Biochemist: The target is the divalent-cation tolerance protein CutA from Actinomycetes, and the binder is a nanobody.

Target sequence: MTDSQPLLVFTATPDREAGMVLLKSAVASHLAASGQVVGPAGNVFWHLGELGTGEEWQVSLRTTSERYAELETHLLERHPWDNPEIMYVVVGGGSQACLEWLKRETRTSP

Starting nanobody, numbered sequentially along the chain: QVQLVESGGGSVQAGGSLRLSCAASGTTSSIKIMGWFRQAPGKEREGVAALDIVYGYTYYADSVKGRFTVSLDNAKNTVYLQMNSLKPEDTALYYCAAGLLLTRYSLFPEEYDYWGQGTQVTVSA

A model of the two together, with the target as the first chain:
């Protein structure tokens, strides 16, 4: 049996309320154990050969690799942008109680 | 299949206000975002403000934040740009645009599919 890995998943939204809607729905569905919305964040990027700037809110979600495919689908279906940035990092470790809580709260059974 | 008609341009002294209107007609049900752009003589067209029609989010260029407000009248299929505390640097031909996708790049003209003819705003010192 392959062990599920803890993940931090990131996306961005046009304001705080949009981020909170995504977080609430993901956590209520047990697709993530928790998350945060942080902002406003200044954004600098290249688009079509031009340097641009903007303002957005960073959204982070704590989940497991077992749930990630369903979480990604959930976020894409509800995201206010048609092609949002969604990326993750693998969590290299954590306290035992935290990692156990993460697995418990992202369980696949209703 | 979407036609956009701007109105409300004119001349005003610095510190004054103007309200631009953009009436949309045709197959407007596919529009997800409306934007305002401007082009001063010798300069490239730049984004000013945009309104997400689906979720209501607004976007503003840094140069106009706090002075300009974009809004929508759904009953009239009309988007407005309220321009307060006008400066000579705001002098430009102002264009309305409509787009079919929602993106973080809402102040970039390349993201828009339909364009109006423009309305002139002139701000004298």
């Amino acid at each position: 049996m392959t062990d599920s890995q803890p993940l931090l998943v990131f996306t961005a939204t046009p304001d705080r309320e949009a981020g909170m809607v995504l977080l609430k729905s993901a956590v209520a569905s047990h697709l993530a154990a928790s998350g945060q919305v942080v902002g406003p964040a200044g954004n600098v990027f290249w688009h079509l050969g031009e340097l641009g700037t903007g303002e957005e809110w960073q959204v982070s979600l704590r989940t497991t690799s077992e749930r990630y495919a369903e979480l990604e689908t959930h976020l894409l279906e509800r995201h206010p942008w048609d092609n949002p940035e969604i990326m993750y990092v693998v969590v290299g470790g954590g306290s035992q109680a935290c990692l156990e809580w993460l697995k418990r709260e992202t369980r696949t059974s209703p | 299949q979407v036609q956009l008609v701007e109105s409300g341009g004119g001349s005003v002294q610095a510190g004054g206000s103007l309200r631009l209107s953009c009436a949309a007609s045709g197959t407007t049900s596919s529009i997800k975002i409306m934007g305002w752009f401007r082009q001063a003589p010798g300069k490239e067209r730049e984004g000013v403000a945009a309104l997400d029609i689906v979720y209501g989010y607004t976007y503003y260029a840094d140069s106009v934040k706090g002075r300009f407000t974009v809004s929508l009248d759904n009953a009239k299929n009309t988007v407005y740009l309220q321009m307060n505390s006008l400066k000579p640097e705001d002098t430009a031909l102002y264009y309305c645009a409509a787009g079919l996708l929602l993106t973080r790049y809402s102040l970039f003209p390349e993201e828009y599919d339909y364009w109006g003819q423009g309305t002139q705003v002139t701000v004298s010192a």

Structural biologist: Every structure and outcome here is a prediction, and none rests on a binding measurement.

Biochemist: The first trial makes two mutations in the nanobody, Y57H and R104Y. What happens?

Structural biologist: The predicted effect is strongly negative. In the parent sequence, Tyr57 of CDR2 rests against the target's Pro14, Asp15, Ala18 and Pro80. Arg104 of CDR3 lies against the target's Trp81 and forms salt bridges with its Glu56 and Glu85. The variant has no reliable placement. Losing the positive charge is a plausible cause, but this pair cannot separate the two mutations.

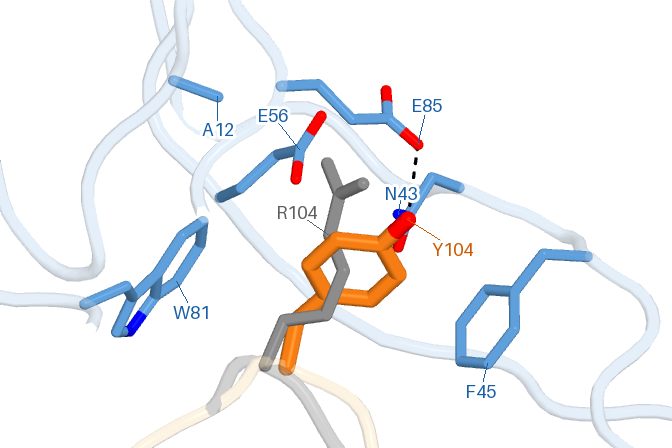
R104Y is shown near the target's Glu56, Trp81 and Glu85, with the old side chain gray, the new one orange and target residues blue. In every panel, a dashed line is a polar contact in that particular model; the text goes by what most predictions agree on, which may be fewer bonds.

Biochemist: What about Y57I alone?

Structural biologist: It is about level with the parent sequence by the score, and is not adopted. Isoleucine keeps the contacts with the target's Pro14 and Pro80 while giving up Asp15 and Ala18. Nonpolar contact with the two prolines may be most of what this position supplies.

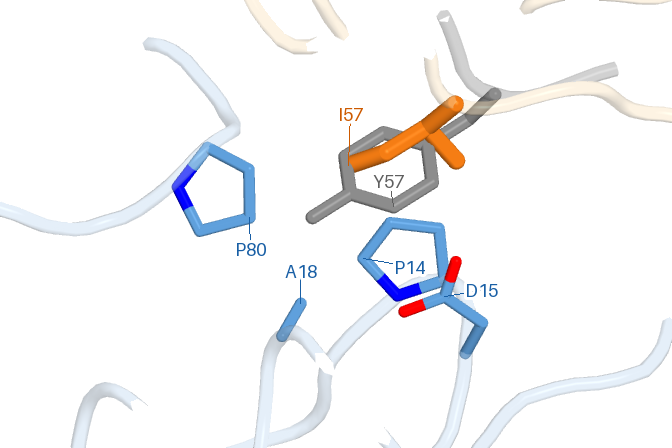
Y57I is shown with the target's Pro14, Asp15, Ala18 and Pro80.

Biochemist: How do E110S and E111N, both in CDR3, fare?

Structural biologist: The calculation favors them, and this variant becomes the parent sequence. The binder's Glu110 sat close to the target's Glu50, pairing two negative charges. Ser110 still touches the target's Leu48, but hydrogen bonds to its His47 and Glu50, reaching the latter through the backbone too. Asn111 only grazes His47, losing the hydrogen bond Glu111 made.

In the framework, the binder's Glu44 no longer crowds Glu50, though its Asp62 now approaches the target's Glu55. Trading repulsion for hydrogen bonds probably helps, but neither mutation is tested alone.

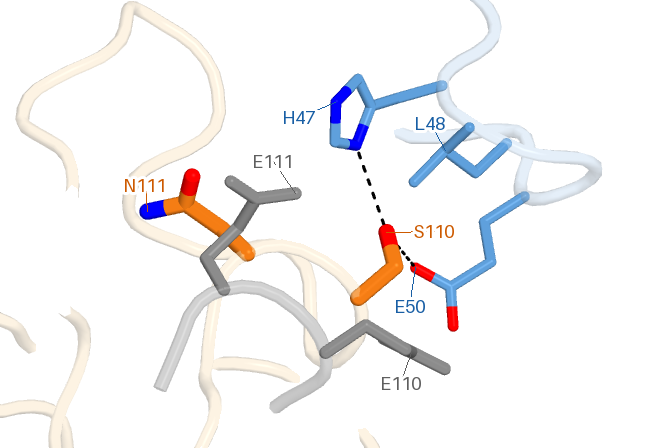
E110S and E111N are shown beside the target's His47, Leu48 and Glu50.

Biochemist: And T103N, in the same loop?

Structural biologist: Its predicted effect is positive, so it is carried forward. Threonine and asparagine both make only slight contact with the target's Trp81, which does not explain the gain. Further along, the binder's Ser110 acquires a hydrogen bond to the backbone of the target's His47, so the benefit may come indirectly from how the loop settles.

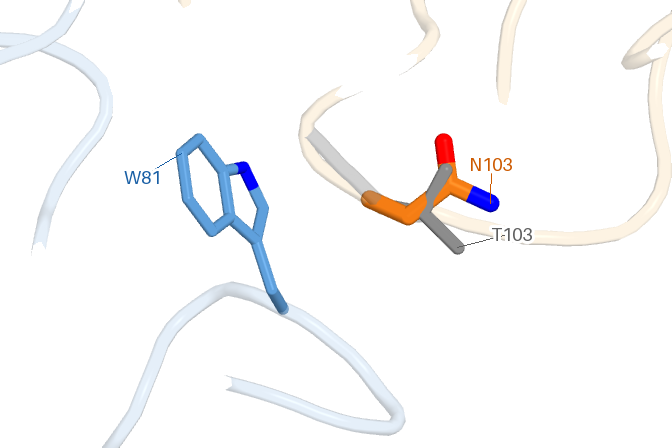
T103N is shown next to the target's Trp81.

Biochemist: Next come Y59F, Y105R and F108D.

Structural biologist: That variant is far inferior by the score, with no dependable model of the complex. The binder's Tyr59, in CDR2, touches the target's Pro14 and hydrogen bonds to its Trp81, using a hydroxyl that phenylalanine lacks. The binder's Tyr105 and Phe108 cover Phe45 and His47 on a target strand. Charged replacements probably suit that aromatic patch poorly, and Asp108 would be near the target's Glu50. Any of the three could be responsible.

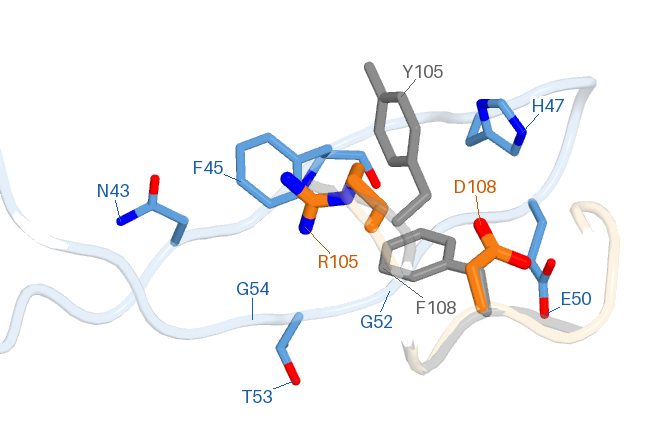
F108D and Y105R are overlaid on the earlier design's pose, near the target's Phe45, His47 and Glu50.

Biochemist: What does R104F do by itself?

Structural biologist: It is heavily disfavored by the calculation, which can no longer place the binder with confidence. Arg104 lies against the target's Phe45 and Trp81 while pairing with its Glu56 and Glu85. Phenylalanine offers a nonpolar surface but nothing for the two carboxylates. This single mutation shows that the arginine matters, most likely through its charge and reach.

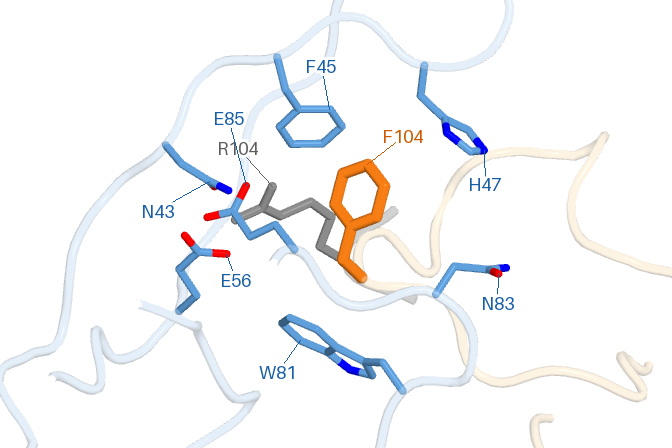
R104F is shown among the target's Phe45, Glu56, Trp81 and Glu85.

Biochemist: Suppose R104T is combined with P109R and S110E.

Structural biologist: The predicted effect is large and negative, and no convincing arrangement emerges. Threonine is too short and uncharged to replace the salt bridges of Arg104. Glu110 would bring negative charge back beside the target's Glu50, where serine makes hydrogen bonds. With those two likely handicaps, we learn little about replacing the binder's Pro109, which rests on Glu50.

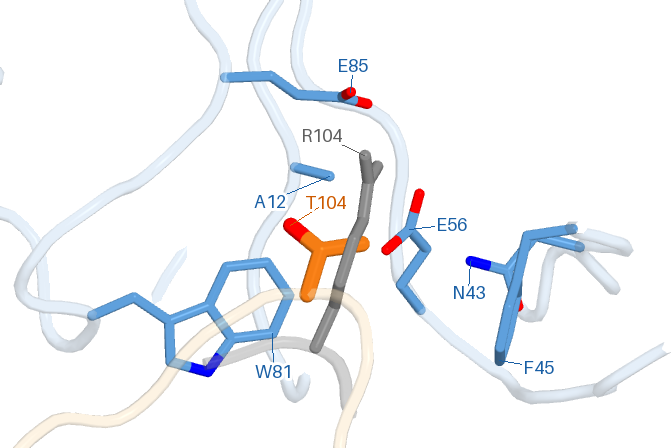
R104T is shown with the target's Phe45, Glu56, Trp81 and Glu85.

Biochemist: How does Y57L do together with L101Y?

Structural biologist: By the score, it is much inferior to the parent sequence. Leu57 retains only the target's Pro14 and Pro80, as isoleucine did without penalty. In CDR3, Tyr101 just brushes the target's Asp82, as Leu101 did. These local contacts do not account for the drop. Elsewhere, the binder's Asn103 gains a backbone hydrogen bond to the target's Trp81, while Ser110 loses the backbone-mediated bonds with the target's His47 and Glu50, suggesting a shifted loop.

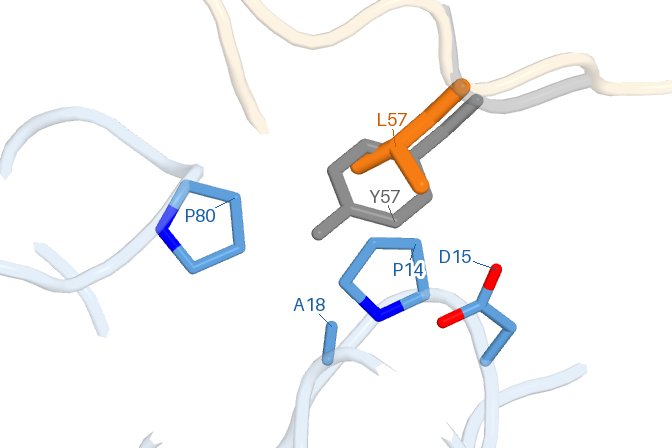
Y57L is shown against the target's Pro14, Asp15, Ala18 and Pro80.

Biochemist: What comes of Y55I, R104H and N111S?

Structural biologist: The calculation strongly disfavors them and leaves the binder's position uncertain. In the parent sequence, Tyr55 of CDR2 leans on the target's Pro80, and Asn111 hardly reaches its His47. At 104, histidine is shorter than arginine and mostly neutral, so it is unlikely to serve both target glutamates. That could be enough, though the other mutations may contribute.

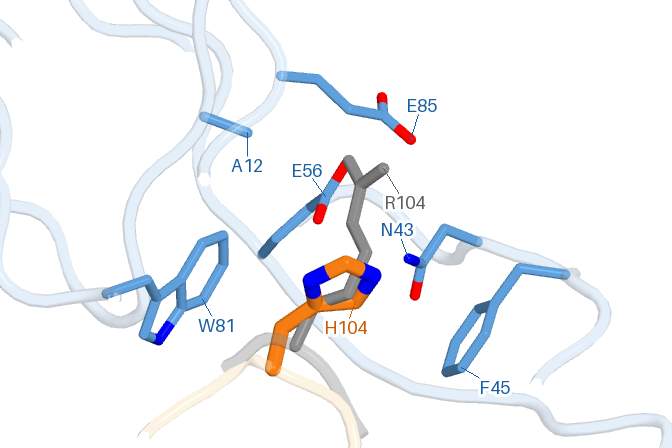
R104H is shown near the target's Glu56, Trp81 and Glu85.

Biochemist: Y105F and F108Y remove one hydroxyl and add another. What is the result?

Structural biologist: A strongly negative predicted effect. Both rings keep their contacts, including those with the target's Phe45 and His47, and Tyr108 adds a hydrogen bond to the backbone of its Thr53. However, the binder's Ser110 loses its bonds to the target's Glu50 and to the His47 backbone, gaining just a different bond to His47. I infer that even similar side chains can disturb a neighbor's hydrogen bonds, at a cost that new ones do not repay.

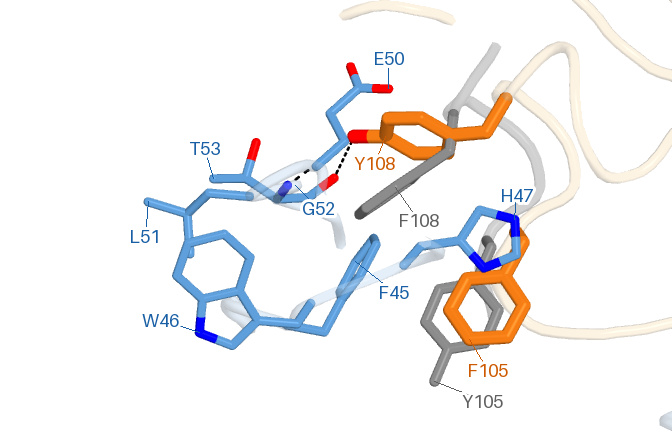
F108Y and Y105F are shown with the target's Phe45, His47, Glu50 and Thr53.

Biochemist: Then there is Y55W with L102V and N103R.

Structural biologist: This combination is far inferior by the score and yields no trustworthy complex. The binder's Leu102 sits against the target's Trp81, and its backbone hydrogen bonds to Asp82 in that same target loop. Valine, shorter and branched near the backbone, might upset that fit. Bulkier residues at 55 and 103, beside the target's Pro80 and Trp81, might also interfere.

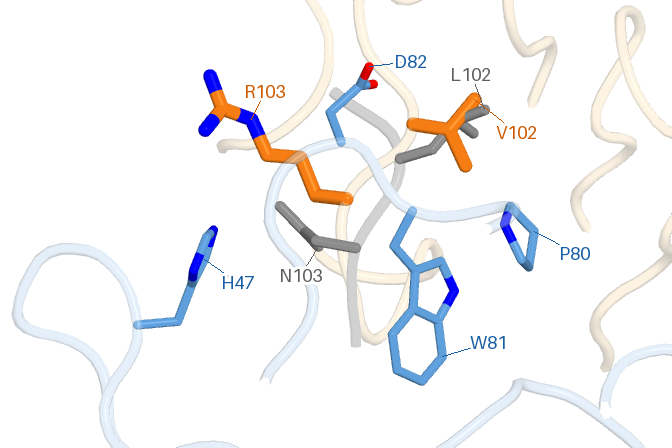
L102V and N103R are shown by the target's Pro80, Trp81 and Asp82.

Biochemist: What about L101R, F108A and P109H?

Structural biologist: They are favored by the calculation, and all three enter the parent sequence. Arg101 has only marginal contact with the target's Asp82, so no salt bridge explains this. Ala108 keeps the target's Phe45 but gives up its His47, Glu50 and Gly52. His109 rests on Glu50, as proline did, and adds a backbone hydrogen bond to it.

The binder's Ser110 gains another bond to His47 and Asn111 now packs against that residue, while Arg104 loses contact with Phe45. Less bulk at 108 and a backbone NH at 109, which proline lacks, may let the loop sit closer, but the credit cannot be divided.

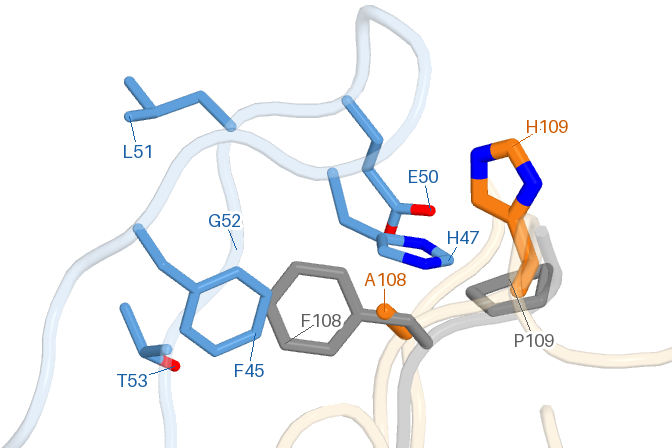
F108A and P109H are shown with the target's Phe45, His47, Glu50 and Gly52.

Biochemist: How do Y55L, L102Y and R104A compare with that parent sequence?

Structural biologist: They are much inferior by the score, and the docking becomes unreliable. Alanine can make neither of the salt bridges of Arg104. The other mutations alter the side chains resting on the target's Pro80 and Trp81, but their effects are hidden behind a loss that probably suffices alone.

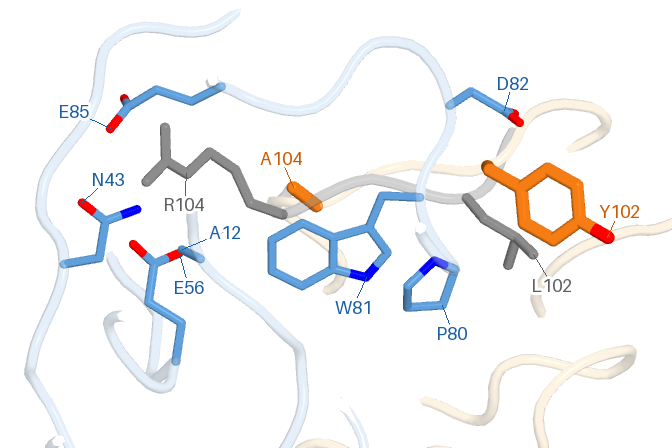
R104A and L102Y are overlaid on the earlier design's pose, near the target's Glu56, Trp81, Asp82 and Glu85.

Biochemist: And K32R with A108H?

Structural biologist: The predicted effect is sharply negative, with no well-defined complex. Lys32 of CDR1 forms a salt bridge with the target's Asp82, and arginine keeps the charge but changes the geometry. Histidine at 108 adds a polar ring beside the target's Phe45. Phenylalanine fitted there earlier, so size alone is a weak explanation, and the cause stays unresolved.

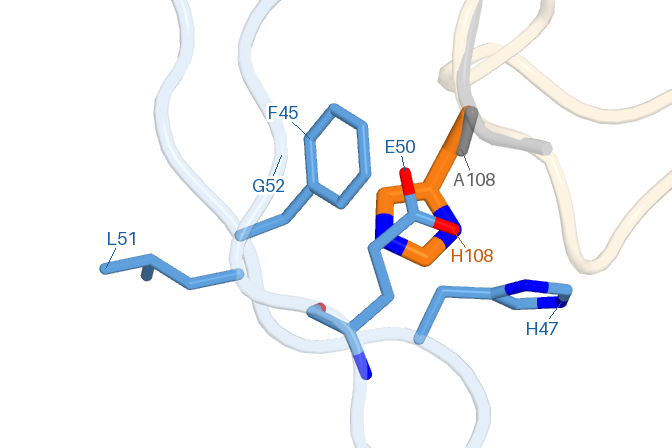
A108H is overlaid on the earlier design's pose, beside the target's Phe45, His47 and Glu50.

Biochemist: What happens with Y57D, Y105E and N111R?

Structural biologist: The calculation disfavors them by a wide margin and finds no credible placement. Asp57 would put a charge against the target's prolines and near its Asp15. Glu105 removes the ring covering the target's Phe45 and His47, and Arg111 replaces a compact neighbor of His47. Exchanging packing surfaces for charges is a likely problem, though no mutation is isolated.

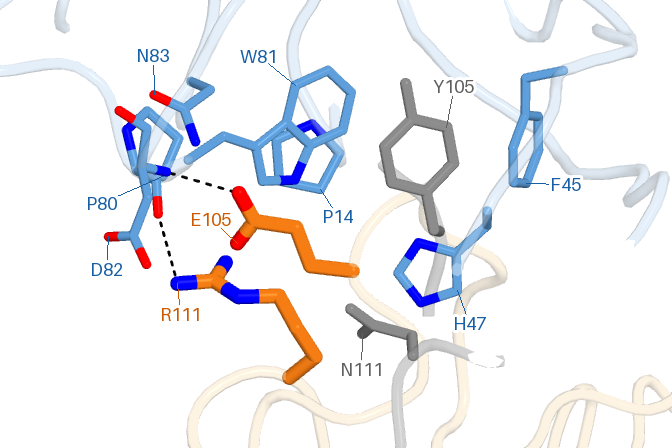
Y105E and N111R are shown with target residues including Phe45, His47 and Trp81.

Biochemist: And Y59H with R104E?

Structural biologist: Their predicted effect is strongly negative, and the binder's placement is again in doubt. Glu104 would face the target's Glu56 and Glu85, turning attraction into repulsion. His59 may also be too short to keep the tyrosine's hydrogen bond to the target's Trp81.

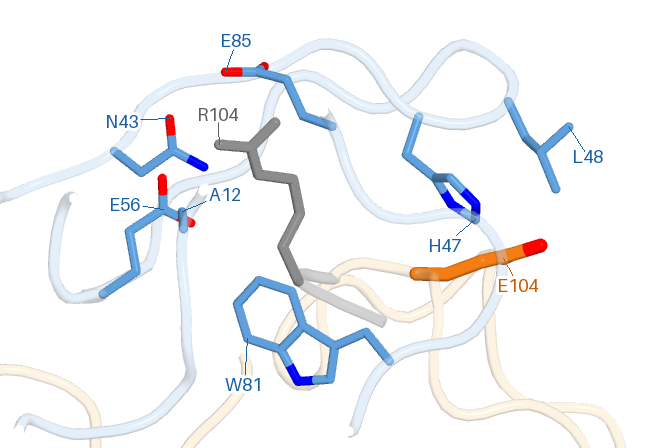
R104E is overlaid on the earlier design's pose, near the target's Glu56, Trp81 and Glu85.

Biochemist: Which design comes out best overall?

Structural biologist: The one carrying L101R, T103N, F108A, P109H, E110S and E111N, all in CDR3. It is far superior to the start by the score, and its interface is predicted with confidence.

Final sequence: QVQLVESGGGSVQAGGSLRLSCAASGTTSSIKIMGWFRQAPGKEREGVAALDIVYGYTYYADSVKGRFTVSLDNAKNTVYLQMNSLKPEDTALYYCAAGLRLNRYSLAHSNYDYWGQGTQVTVSA

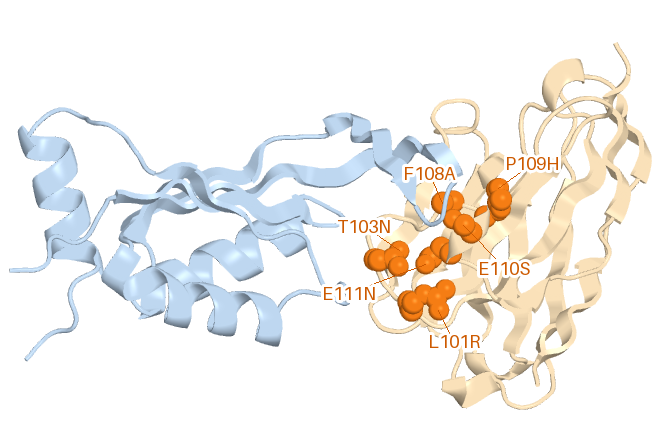
The final complex is shown with the target pale blue, the binder pale orange and the side chains that differ from the start as orange spheres.

Biochemist: So what does this target want from a binder?

Structural biologist: Most clearly, the predictions favor arginine at binder position 104, spanning the target's Glu56 and Glu85 beside Trp81. Every variant replacing it fares far worse. They also favor a small, neutral hydrogen-bonding residue at 110 and an available backbone at 109, facing the target's His47 and Glu50, with asparagine at 103 and 111.

The best model keeps the binder's Tyr105 over the target's Phe45 and His47, Leu102 and Tyr59 at Trp81, Tyr55 on Pro80, and Lys32 paired with Asp82, although none is tested alone. Position 57 accepts tyrosine or isoleucine against the target's prolines, and 108 can be as small as alanine. The predictions argue against acidic side chains near the target's glutamates, charges in place of the packing tyrosines, and mutations that cost Ser110 its hydrogen bonds.